Engineer: The target is an acyl-CoA thioesterase from Xanthomonadales, possibly one domain of it. Enzymes of this family split acyl-CoAs into free acids and coenzyme A. Target sequence: MNDATPAHCYRMELSPRWGDLDAMNHVNNATYLRYLEEARIQWLNDQDTAWFDADNAPVLASATVNYRMPIEYPSRIAIELFALRIGTSSLTIGHRILDAGNGALHGDGHVVVVWIDRGSGKSSPLPEGIRRAAEKIARAE

Engineer: The binder is a nanobody of 113 residues, numbered straight along the chain, not by an antibody scheme. Starting design: QVQLQESGGGLVQPGGSLRLSCAASGTPLEFLEFGWYRQAPGKERELVASIFFPENIDYAESVEGRFTISRDNVKNTLYLQMNSLKPEDTAMYYCRDEDSDSWGQGTQVTVSS

Backbone model:
Amino acid sequence: MNDATPAHCYRMELSPRWGDLDAMNHVNNATYLRYLEEARIQWLNDQDTAWFDADNAPVLASATVNYRMPIEYPSRIAIELFALRIGTSSLTIGHRILDAGNGALHGDGHVVVVWIDRGSGKSSPLPEGIRRAAEKIARAE
Amino acid sequence: QVQLQESGGGLVQPGGSLRLSCAASGTPLEFLEFGWYRQAPGKERELVASIFFPENIDYAESVEGRFTISRDNVKNTLYLQMNSLKPEDTAMYYCRDEDSDSWGQGTQVTVSS
Repeated sequence: MNDATPAHCYRMELSPRWGDLDAMNHVNNATYLRYLEEARIQWLNDQDTAWFDADNAPVLASATVNYRMPIEYPSRIAIELFALRIGTSSLTIGHRILDAGNGALHGDGHVVVVWIDRGSGKSSPLPEGIRRAAEKIARAE
Repeated sequence: QVQLQESGGGLVQPGGSLRLSCAASGTPLEFLEFGWYRQAPGKERELVASIFFPENIDYAESVEGRFTISRDNVKNTLYLQMNSLKPEDTAMYYCRDEDSDSWGQGTQVTVSS
């Protein structure tokens, strides 16, 4: 099976803050979700297009994180995002959390994001610009 | 590669009941919008019922009160419970994953005496 690194991904780097740690010098596992959220928001904001409006907005339907190696302080991490599934109204966004220097894998997983029409409660289509942005980071199966 | 397979159709007398199932794979049914559609001979395919995360359910007026859409998230299976069936419910019934625009092959429901 080909396990090639995604050719197209969005990459963001950050350094944990001292307050992110537990007593064992490990980034708290719940904080991984905050890092991943920041990466998604930065990706969305980097697109020259709106990703929500008053009537249609994304919601996070599910998040999966596998904890591979503890993140310690001080360090620098990289978060890579890639599109695993691009639906009419949903995105499945895969993620990897890596040591920025040596590439060690700290975590991986995915989230499911769904766009919703707030008035009807039904799904709504991805904004066109967001669909195009997701296609640029699509992972070949 | 979304795959949908309907089952549970058949021949039933007026006033009877049937439960249709749609087994889904390759799609997270729990979080996406799914629907049951039907197509009677010579007619356009029409929406019968839809369900969307978390609890958004709609029915066509012609079936409201008689049909119930539901899902089993563990089995990744969509259901349509059809009660008080009428001859006008005779149709091929399809499930659809709205997010991928995928359809099953359909299951025939025939209501006649």

Engineer: Where does it sit?

Analyst: In the model, it covers a patch of strands and loops on the target. A61, V114 and I116 offer greasy surface, R85 and K122 bring positive charge, and the 87–90 and 120–123 loops offer polar groups and exposed backbone. From the binder, F31, F52 and F53 cover the greasy part, E33 and D58 pair with K122, and D97 and D99 pair with R85. S50 also hydrogen-bonds to K122. Nothing here is measured: the complexes are computed, and each effect comes from comparing how a structure prediction model rates one interface against another. Whether any of these designs really binds is unknown.

Engineer: Start with G26Q/F31W. Both residues are in CDR1. What do the old ones do?

Analyst: G26 only grazes the target's R85, while F31 lies against A61 and S62. This mutant ranks level with the incumbent, so neither mutation is kept. W31 rests on the same two residues and Q26 still just grazes R85. One large aromatic has replaced another, which probably explains why so little changes.

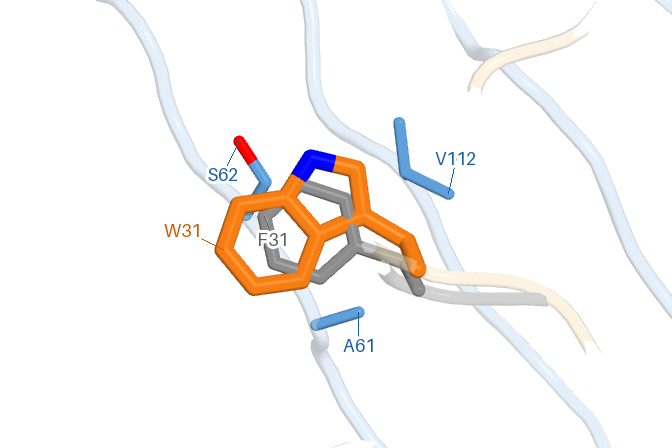
F31W, with the old side chain in gray, the new one in orange and the target's A61, S62 and V112 in blue. In every panel, a dashed line is a polar contact in that particular model; the discussion ignores those that don't recur across predictions.

Engineer: Next is L29V/N56K. L29 is in CDR1 and has no lasting contact. N56, in CDR2, hydrogen-bonds through its side chain to the backbone of the target's S120.

Analyst: This mutant is predicted to bind better, and it becomes the incumbent with both mutations. K56 keeps the hydrogen bond to S120's backbone and also lies along the target's K122. The longer side chain probably adds contact there, even though two like charges come close. V29 still touches nothing, so its share is unknown.

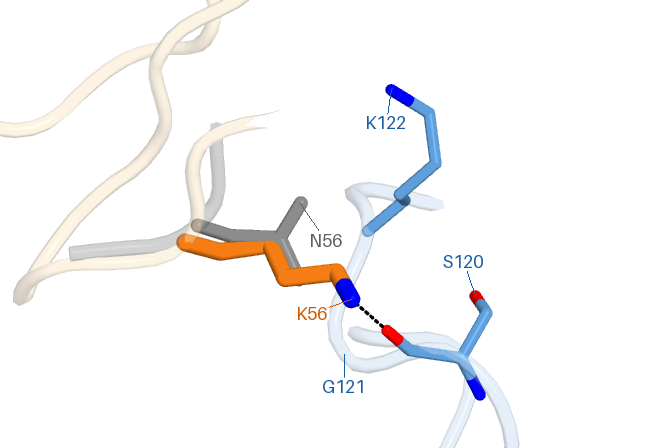
N56K beside the target's S120, G121 and K122.

Engineer: Now L32I/E33Q, neighbors in CDR1. What is at stake?

Analyst: L32 has slight contact with the target's R85, S90 and V114. E33 does far more: it forms a salt bridge with K122, hydrogen-bonds to S123's side chain and backbone, and lies against both residues. The mutant ranks far lower, and the incumbent stays. The model no longer places the binder with confidence, so there are no new contacts to read. Glutamine has no charge to pair with K122, a likely part of the loss, but L32I changed too and the two can't be separated.

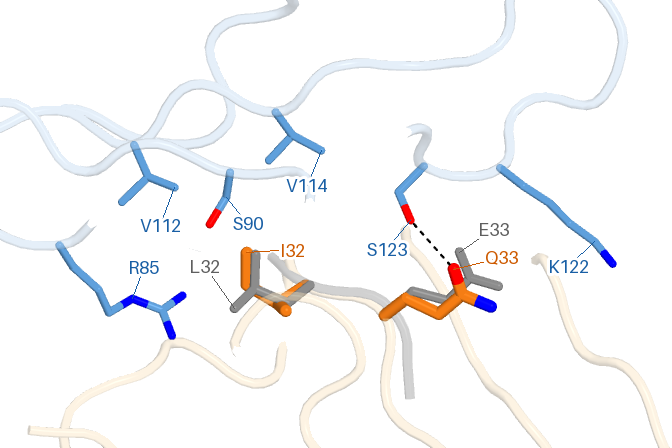
E33Q and L32I with the target's R85, S90, V112, V114, K122 and S123.

Engineer: F31Y/F52E, then. F31 is still on A61 and S62. And F52?

Analyst: F52, in CDR2, covers the target's V114, I116, G121, K122 and S123. With both mutations, the design comes out far behind in the prediction and is dropped. Its pose is too uncertain to give contacts. A charged glutamate is a poor match for V114 and I116, so F52E is the natural suspect, though F31Y is not cleared.

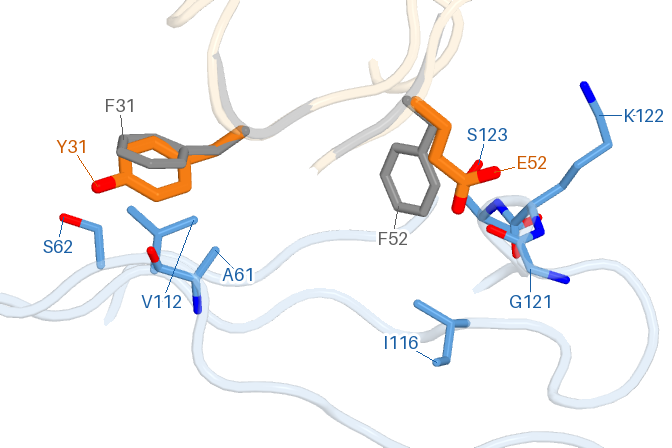
F31Y and F52E, laid onto the earlier design's pose, with the target's A61, S62, V112, I116, G121, K122 and S123.

Engineer: What about F34H/F53L? F34 has no lasting contact with the target, and F53 lies on V59 and A61.

Analyst: There is no real difference in rank, and the incumbent stands. L53 leaves V59 and A61 and only brushes I116. Elsewhere, F31 gains contact with V112, while the binder's D97 loses its salt bridge with R85. H34 touches nothing. Gains and losses may roughly cancel, but the contacts don't prove it.

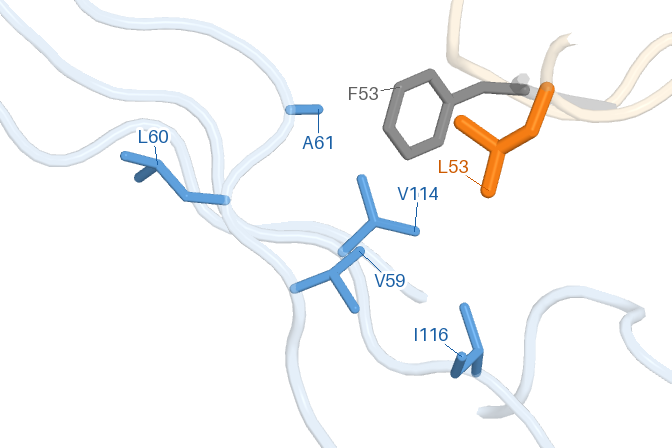
F53L near the target's V59, L60, A61, V114 and I116.

Engineer: D99G is a single mutation in CDR3. What does D99 hold?

Analyst: A great deal. Its side chain forms a salt bridge with the target's R85 and hydrogen-bonds to S90 and to the backbone of T88, S89 and S90. Its own backbone hydrogen-bonds to T88, and the residue also lies against G87. The mutant is predicted to bind far worse, so D99 stays. No dependable pose remains. Because this is a lone mutation, the loss belongs to it: glycine has no side chain to pair with R85 or reach the loop.

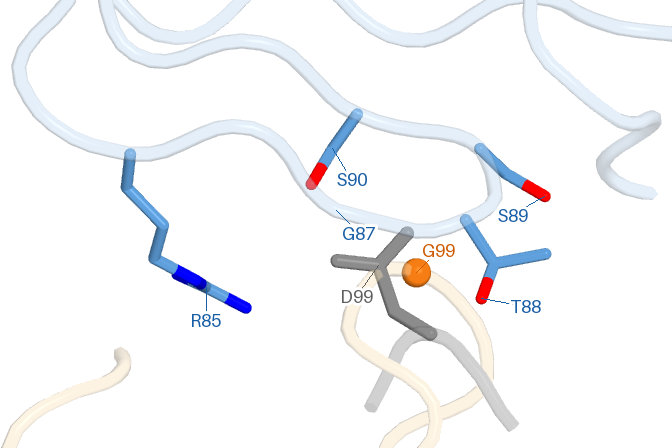
D99G with the target's R85, G87, T88, S89 and S90.

Engineer: L32H/F53W swaps L32, with its slight contacts, and F53, which sits on V59 and A61. Does a bigger ring at 53 pay?

Analyst: Not in this pairing. It ranks far below the incumbent, which is unchanged, and the predicted placement is unreliable. Histidine is more polar than the leucine that sat near V114, and tryptophan is bulkier than phenylalanine. Either could be to blame, and nothing here tells them apart.

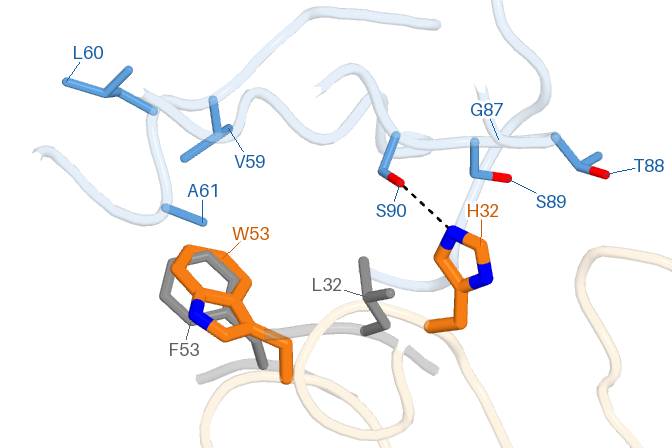
F53W and L32H with the target's V59, L60, A61, G87, T88, S89 and S90.

Engineer: Then F31R/L32N. The old pair is F31 on A61 and S62, and L32 lightly touching R85, S90 and V114.

Analyst: The prediction puts this mutant far behind, and both mutations are discarded. The model can't settle on a pose. Arginine brings charge to a place where phenylalanine met A61, and asparagine is more polar than leucine, so the likely trouble is lost greasy contact. How much each contributes stays open.

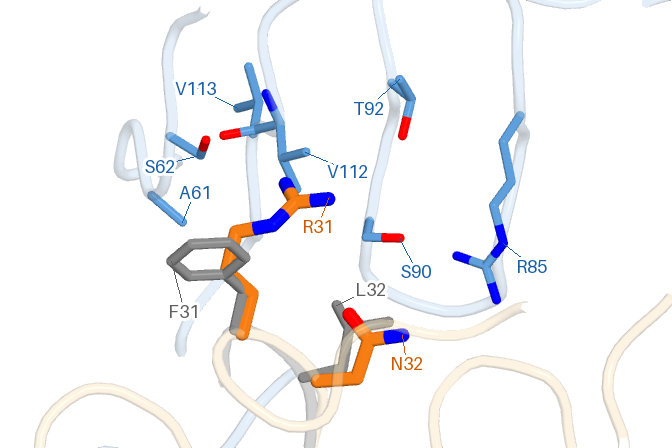
F31R and L32N, laid onto the earlier design's pose, with the target's A61, S62, R85, S90, T92, V112 and V113.

Engineer: L32N/D99E keeps the negative charge at 99. L32 has those same light contacts, and D99 has its salt bridge to R85 and its hydrogen bonds to the 88–90 loop. Is charge enough?

Analyst: It doesn't rescue this mutant, which ranks far lower and leaves the incumbent in place. Again, no trustworthy interface comes out. Glutamate is longer than aspartate and may not fit the same tight set of contacts, but L32N is present too, so D99E can't be judged alone.

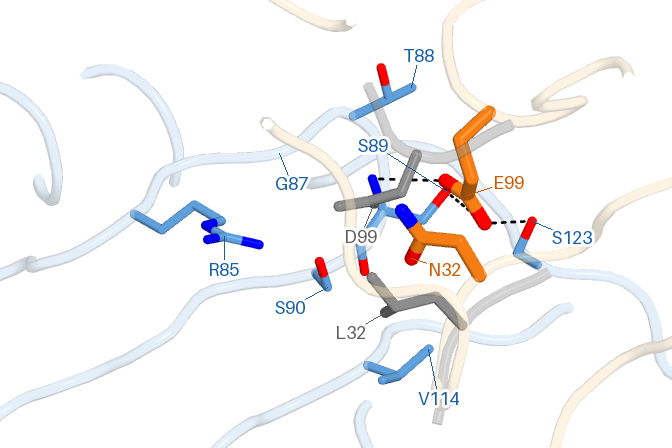
D99E and L32N with the target's R85, G87, T88, S89, S90, V114 and S123.

Engineer: E33P comes by itself. E33 has its salt bridge with K122 and its hydrogen bonds to S123.

Analyst: It comes out behind in the prediction, plainly but not drastically, and E33 is kept. The pose survives this time, with P33 making only slight contact with S89 and S123. The binder's S50 loses its hydrogen bond to K122, while D99 gains one to S89. Proline has no charge to offer K122, which probably accounts for much of the drop.

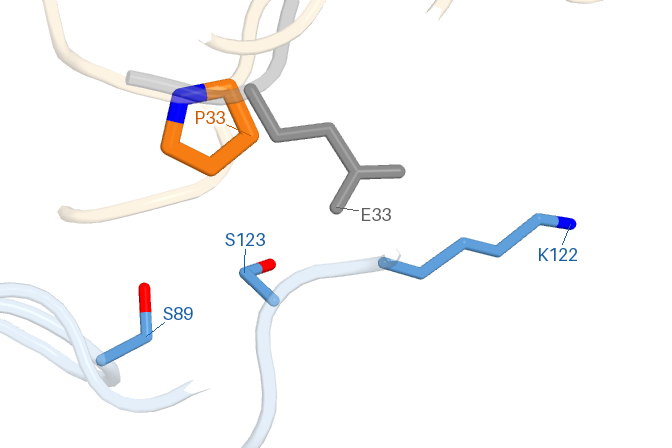
E33P with the target's S89, K122 and S123.

Engineer: F31I/D101E next. F31 sits on A61 and S62. Does D101, in CDR3, touch anything?

Analyst: Nothing lasting. The mutant ranks higher and becomes the incumbent, with I31 and E101 carried forward. I31 rests on A61 and V112, and E101 hydrogen-bonds to the target's T88. A compact greasy side chain suits those two neighbors, and the longer acid probably reaches T88 where aspartate did not. The gain belongs to the pair, since neither was tried alone.

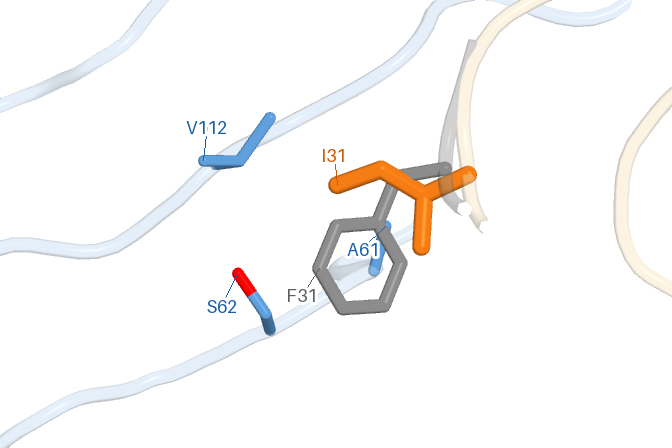
F31I with the target's A61, S62 and V112.

Engineer: L32E/K56N puts an acid at 32 and returns 56 to its starting residue. L32 still lightly touches R85, S90 and V114, and K56 holds S120's backbone.

Analyst: The result is a far lower rank, and neither mutation is taken up. The binding pose is no longer predicted with confidence. The starting design carried N56 and still had a readable interface, so suspicion leans toward L32E. An acid near R85 might have been expected to help, so the contacts don't explain the loss.

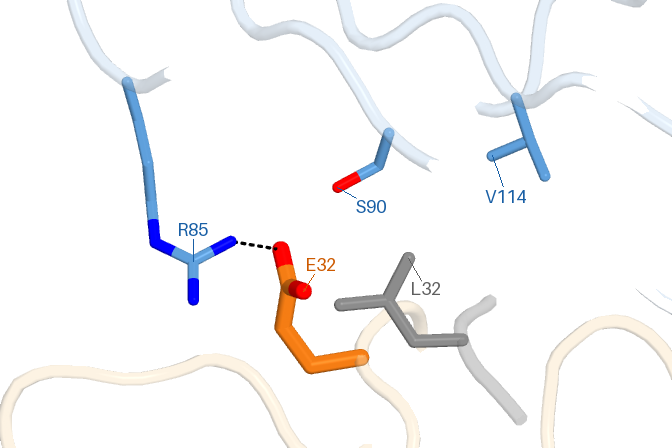
L32E with the target's R85, S90 and V114.

Engineer: D99T is another lone mutation at the residue that pairs with R85 and hydrogen-bonds along T88, S89 and S90. Threonine can still hydrogen-bond.

Analyst: Even so, it is predicted to bind far worse, and D99 remains. The model offers no firm contacts for T99. Threonine is polar but uncharged, so the salt bridge with R85 can't form, and that is the simplest reading.

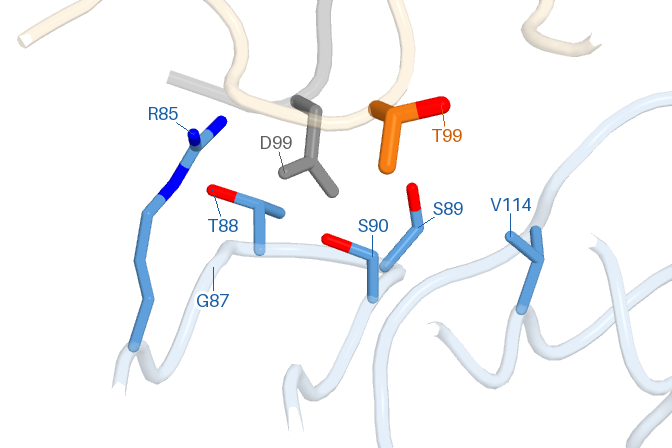
D99T with the target's R85, G87, T88, S89, S90 and V114.

Engineer: For F52L/K56Q, F52 covers V114, I116, G121, K122 and S123, and K56 holds S120's backbone. Leucine is at least still greasy.

Analyst: That isn't enough for this pair, which falls far behind in the prediction. The incumbent stays, and the mutant's placement is too doubtful to describe. Leucine is smaller than phenylalanine and would probably cover less of that wide patch. K56Q also removes a charge, so the blame can't be assigned.

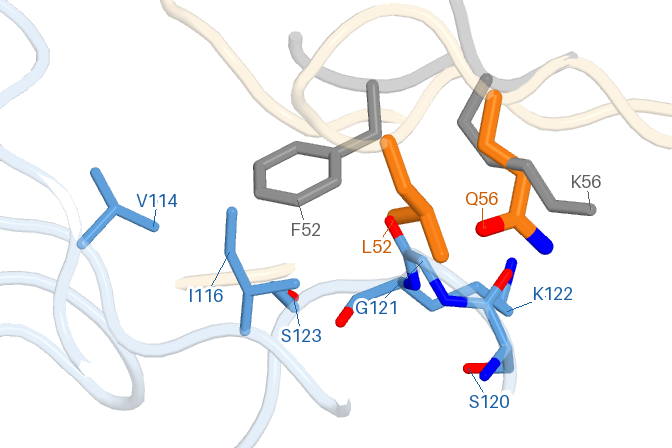
F52L and K56Q, laid onto the earlier design's pose, with the target's V114, I116, S120, G121, K122 and S123.

Engineer: F53L returns with a new partner, P54Y. F53 is on V59 and A61, and P54 has no lasting contact.

Analyst: This version ranks higher, and both mutations join the incumbent. L53 keeps A61 but gives up V59, while Y54 reaches I116. An aromatic ring against a greasy isoleucine is a sensible source of gain. F53L earned nothing clear beside F34H, which hints that Y54 matters, but P54Y was never tried alone.

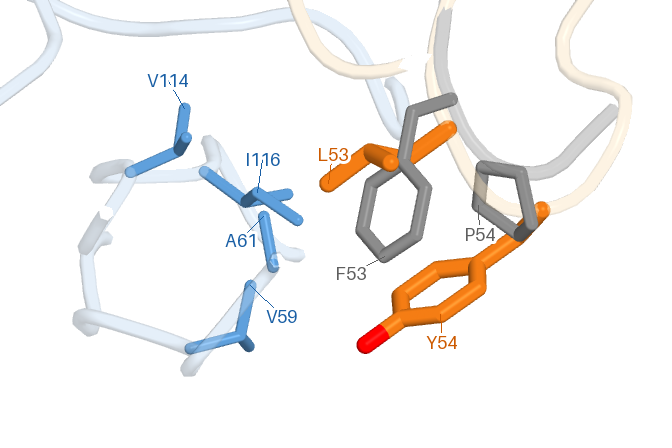
F53L and P54Y with the target's V59, A61, V114 and I116.

Engineer: L32Y is on its own. L32 now grazes R85, S90, V112 and V114. What does tyrosine do?

Analyst: It comes out ahead in the prediction, and Y32 goes into the incumbent. It hydrogen-bonds to R85 and lies against S90 and V112. There is a price: D97 loses its salt bridge with R85, and D99 loses its hydrogen bond to T88's backbone. Tyrosine combines a broad ring with a polar hydroxyl, which fits a spot with both greasy and polar neighbors.

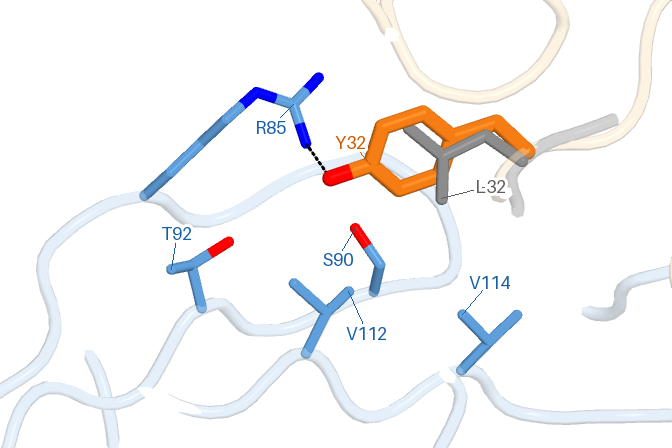
L32Y with the target's R85, S90, T92, V112 and V114.

Engineer: Y32M/E33D then changes that tyrosine and the glutamate that pairs with K122 and hydrogen-bonds to S123.

Analyst: The mutant ranks far lower, so Y32 and E33 both stay. Its interface can't be read with any confidence. Methionine can't replace tyrosine's hydrogen bond to R85, and aspartate, though still negative, is shorter than glutamate. Both changes are plausible causes, and they remain tangled.

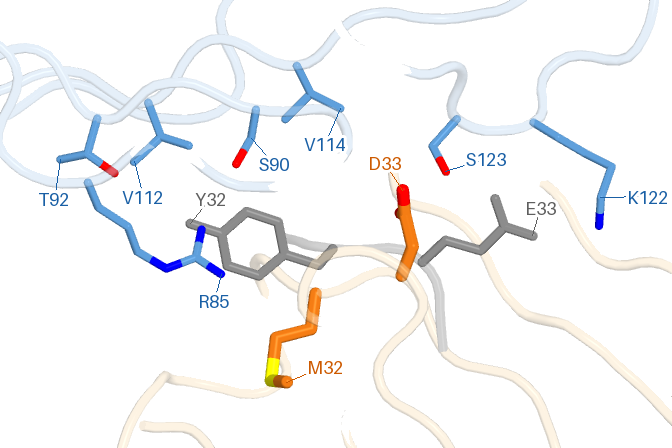
E33D and Y32M, laid onto the earlier design's pose, with the target's R85, S90, T92, V112, V114, K122 and S123.

Engineer: And D99L/E101S? D99 still pairs with R85 and holds the loop, and E101 hydrogen-bonds to T88.

Analyst: It is predicted to bind far worse, and the incumbent is untouched. No reliable pose emerges. Leucine can't form the salt bridge with R85, and the lone mutations at 99 make D99L the stronger suspect. The effect of E101S can't be separated.

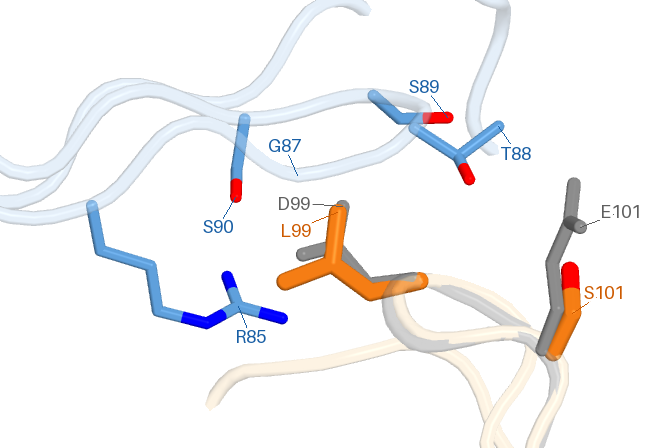
D99L and E101S, laid onto the earlier design's pose, with the target's R85, G87, T88, S89 and S90.

Engineer: That closes the series. Which design stands at the end?

Analyst: The incumbent with L29V, F31I, L32Y, F53L, P54Y, N56K and D101E. It is predicted to bind far better than the start, and its modelled interface is confident. Final design: QVQLQESGGGLVQPGGSLRLSCAASGTPVEIYEFGWYRQAPGKERELVASIFLYEKIDYAESVEGRFTISRDNVKNTLYLQMNSLKPEDTAMYYCRDEDSESWGQGTQVTVSS

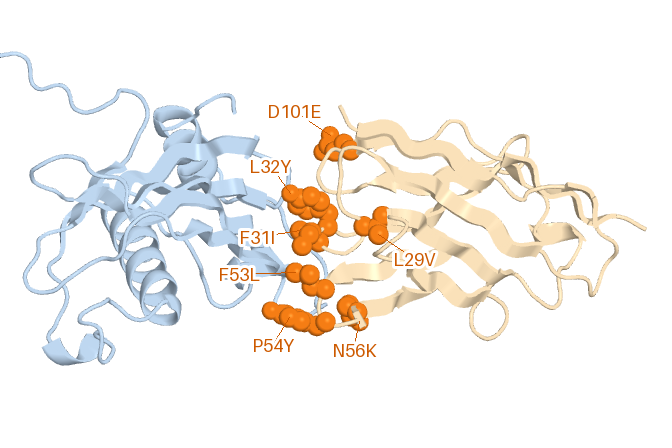
The whole final complex, with the target in pale blue, the binder in pale orange and the side chains that differ from the start as orange spheres.

Engineer: So what does this target want from a binder?

Analyst: Above all, the predictions favor aspartate at 99, facing R85 and the 88–90 loop. Glycine and threonine each fail there alone, and glutamate and leucine fail in company. At 33 they favor glutamate for K122 and S123: proline alone is worse, and the mutants carrying glutamine or aspartate fall much further, though each had a second mutation.

Engineer: And the greasy side?

Analyst: Position 32 favors tyrosine, the one change there tested alone. Isoleucine, histidine, asparagine, glutamate and methionine appear only in failing pairs. Position 31 seems to want a greasy side chain against A61 and V112. Isoleucine arrives in a winning pair and tryptophan in a neutral one, while tyrosine and arginine sit in losing ones. Keep phenylalanine at 52, since glutamate and leucine both appear in mutants that collapse. Leucine is acceptable at 53, and tryptophan is doubtful.

Engineer: What about the edges?

Analyst: Lysine at 56 is favored for S120's backbone, with asparagine workable in the starting design. Glutamate at 101 adds a hydrogen bond to T88, though its own worth is unproven. Tyrosine at 54 came in with a gain, but its contact with I116 is absent from the final model, so treat it with caution. S50 and D58 both engage K122 and were never varied, so leaving them alone is the careful choice. In short, the predictions favor acids facing R85 and K122 and greasy or aromatic side chains over the strands. They warn against losing the charge at 99 or 33, and probably against putting charge where 31 and 52 meet greasy surface.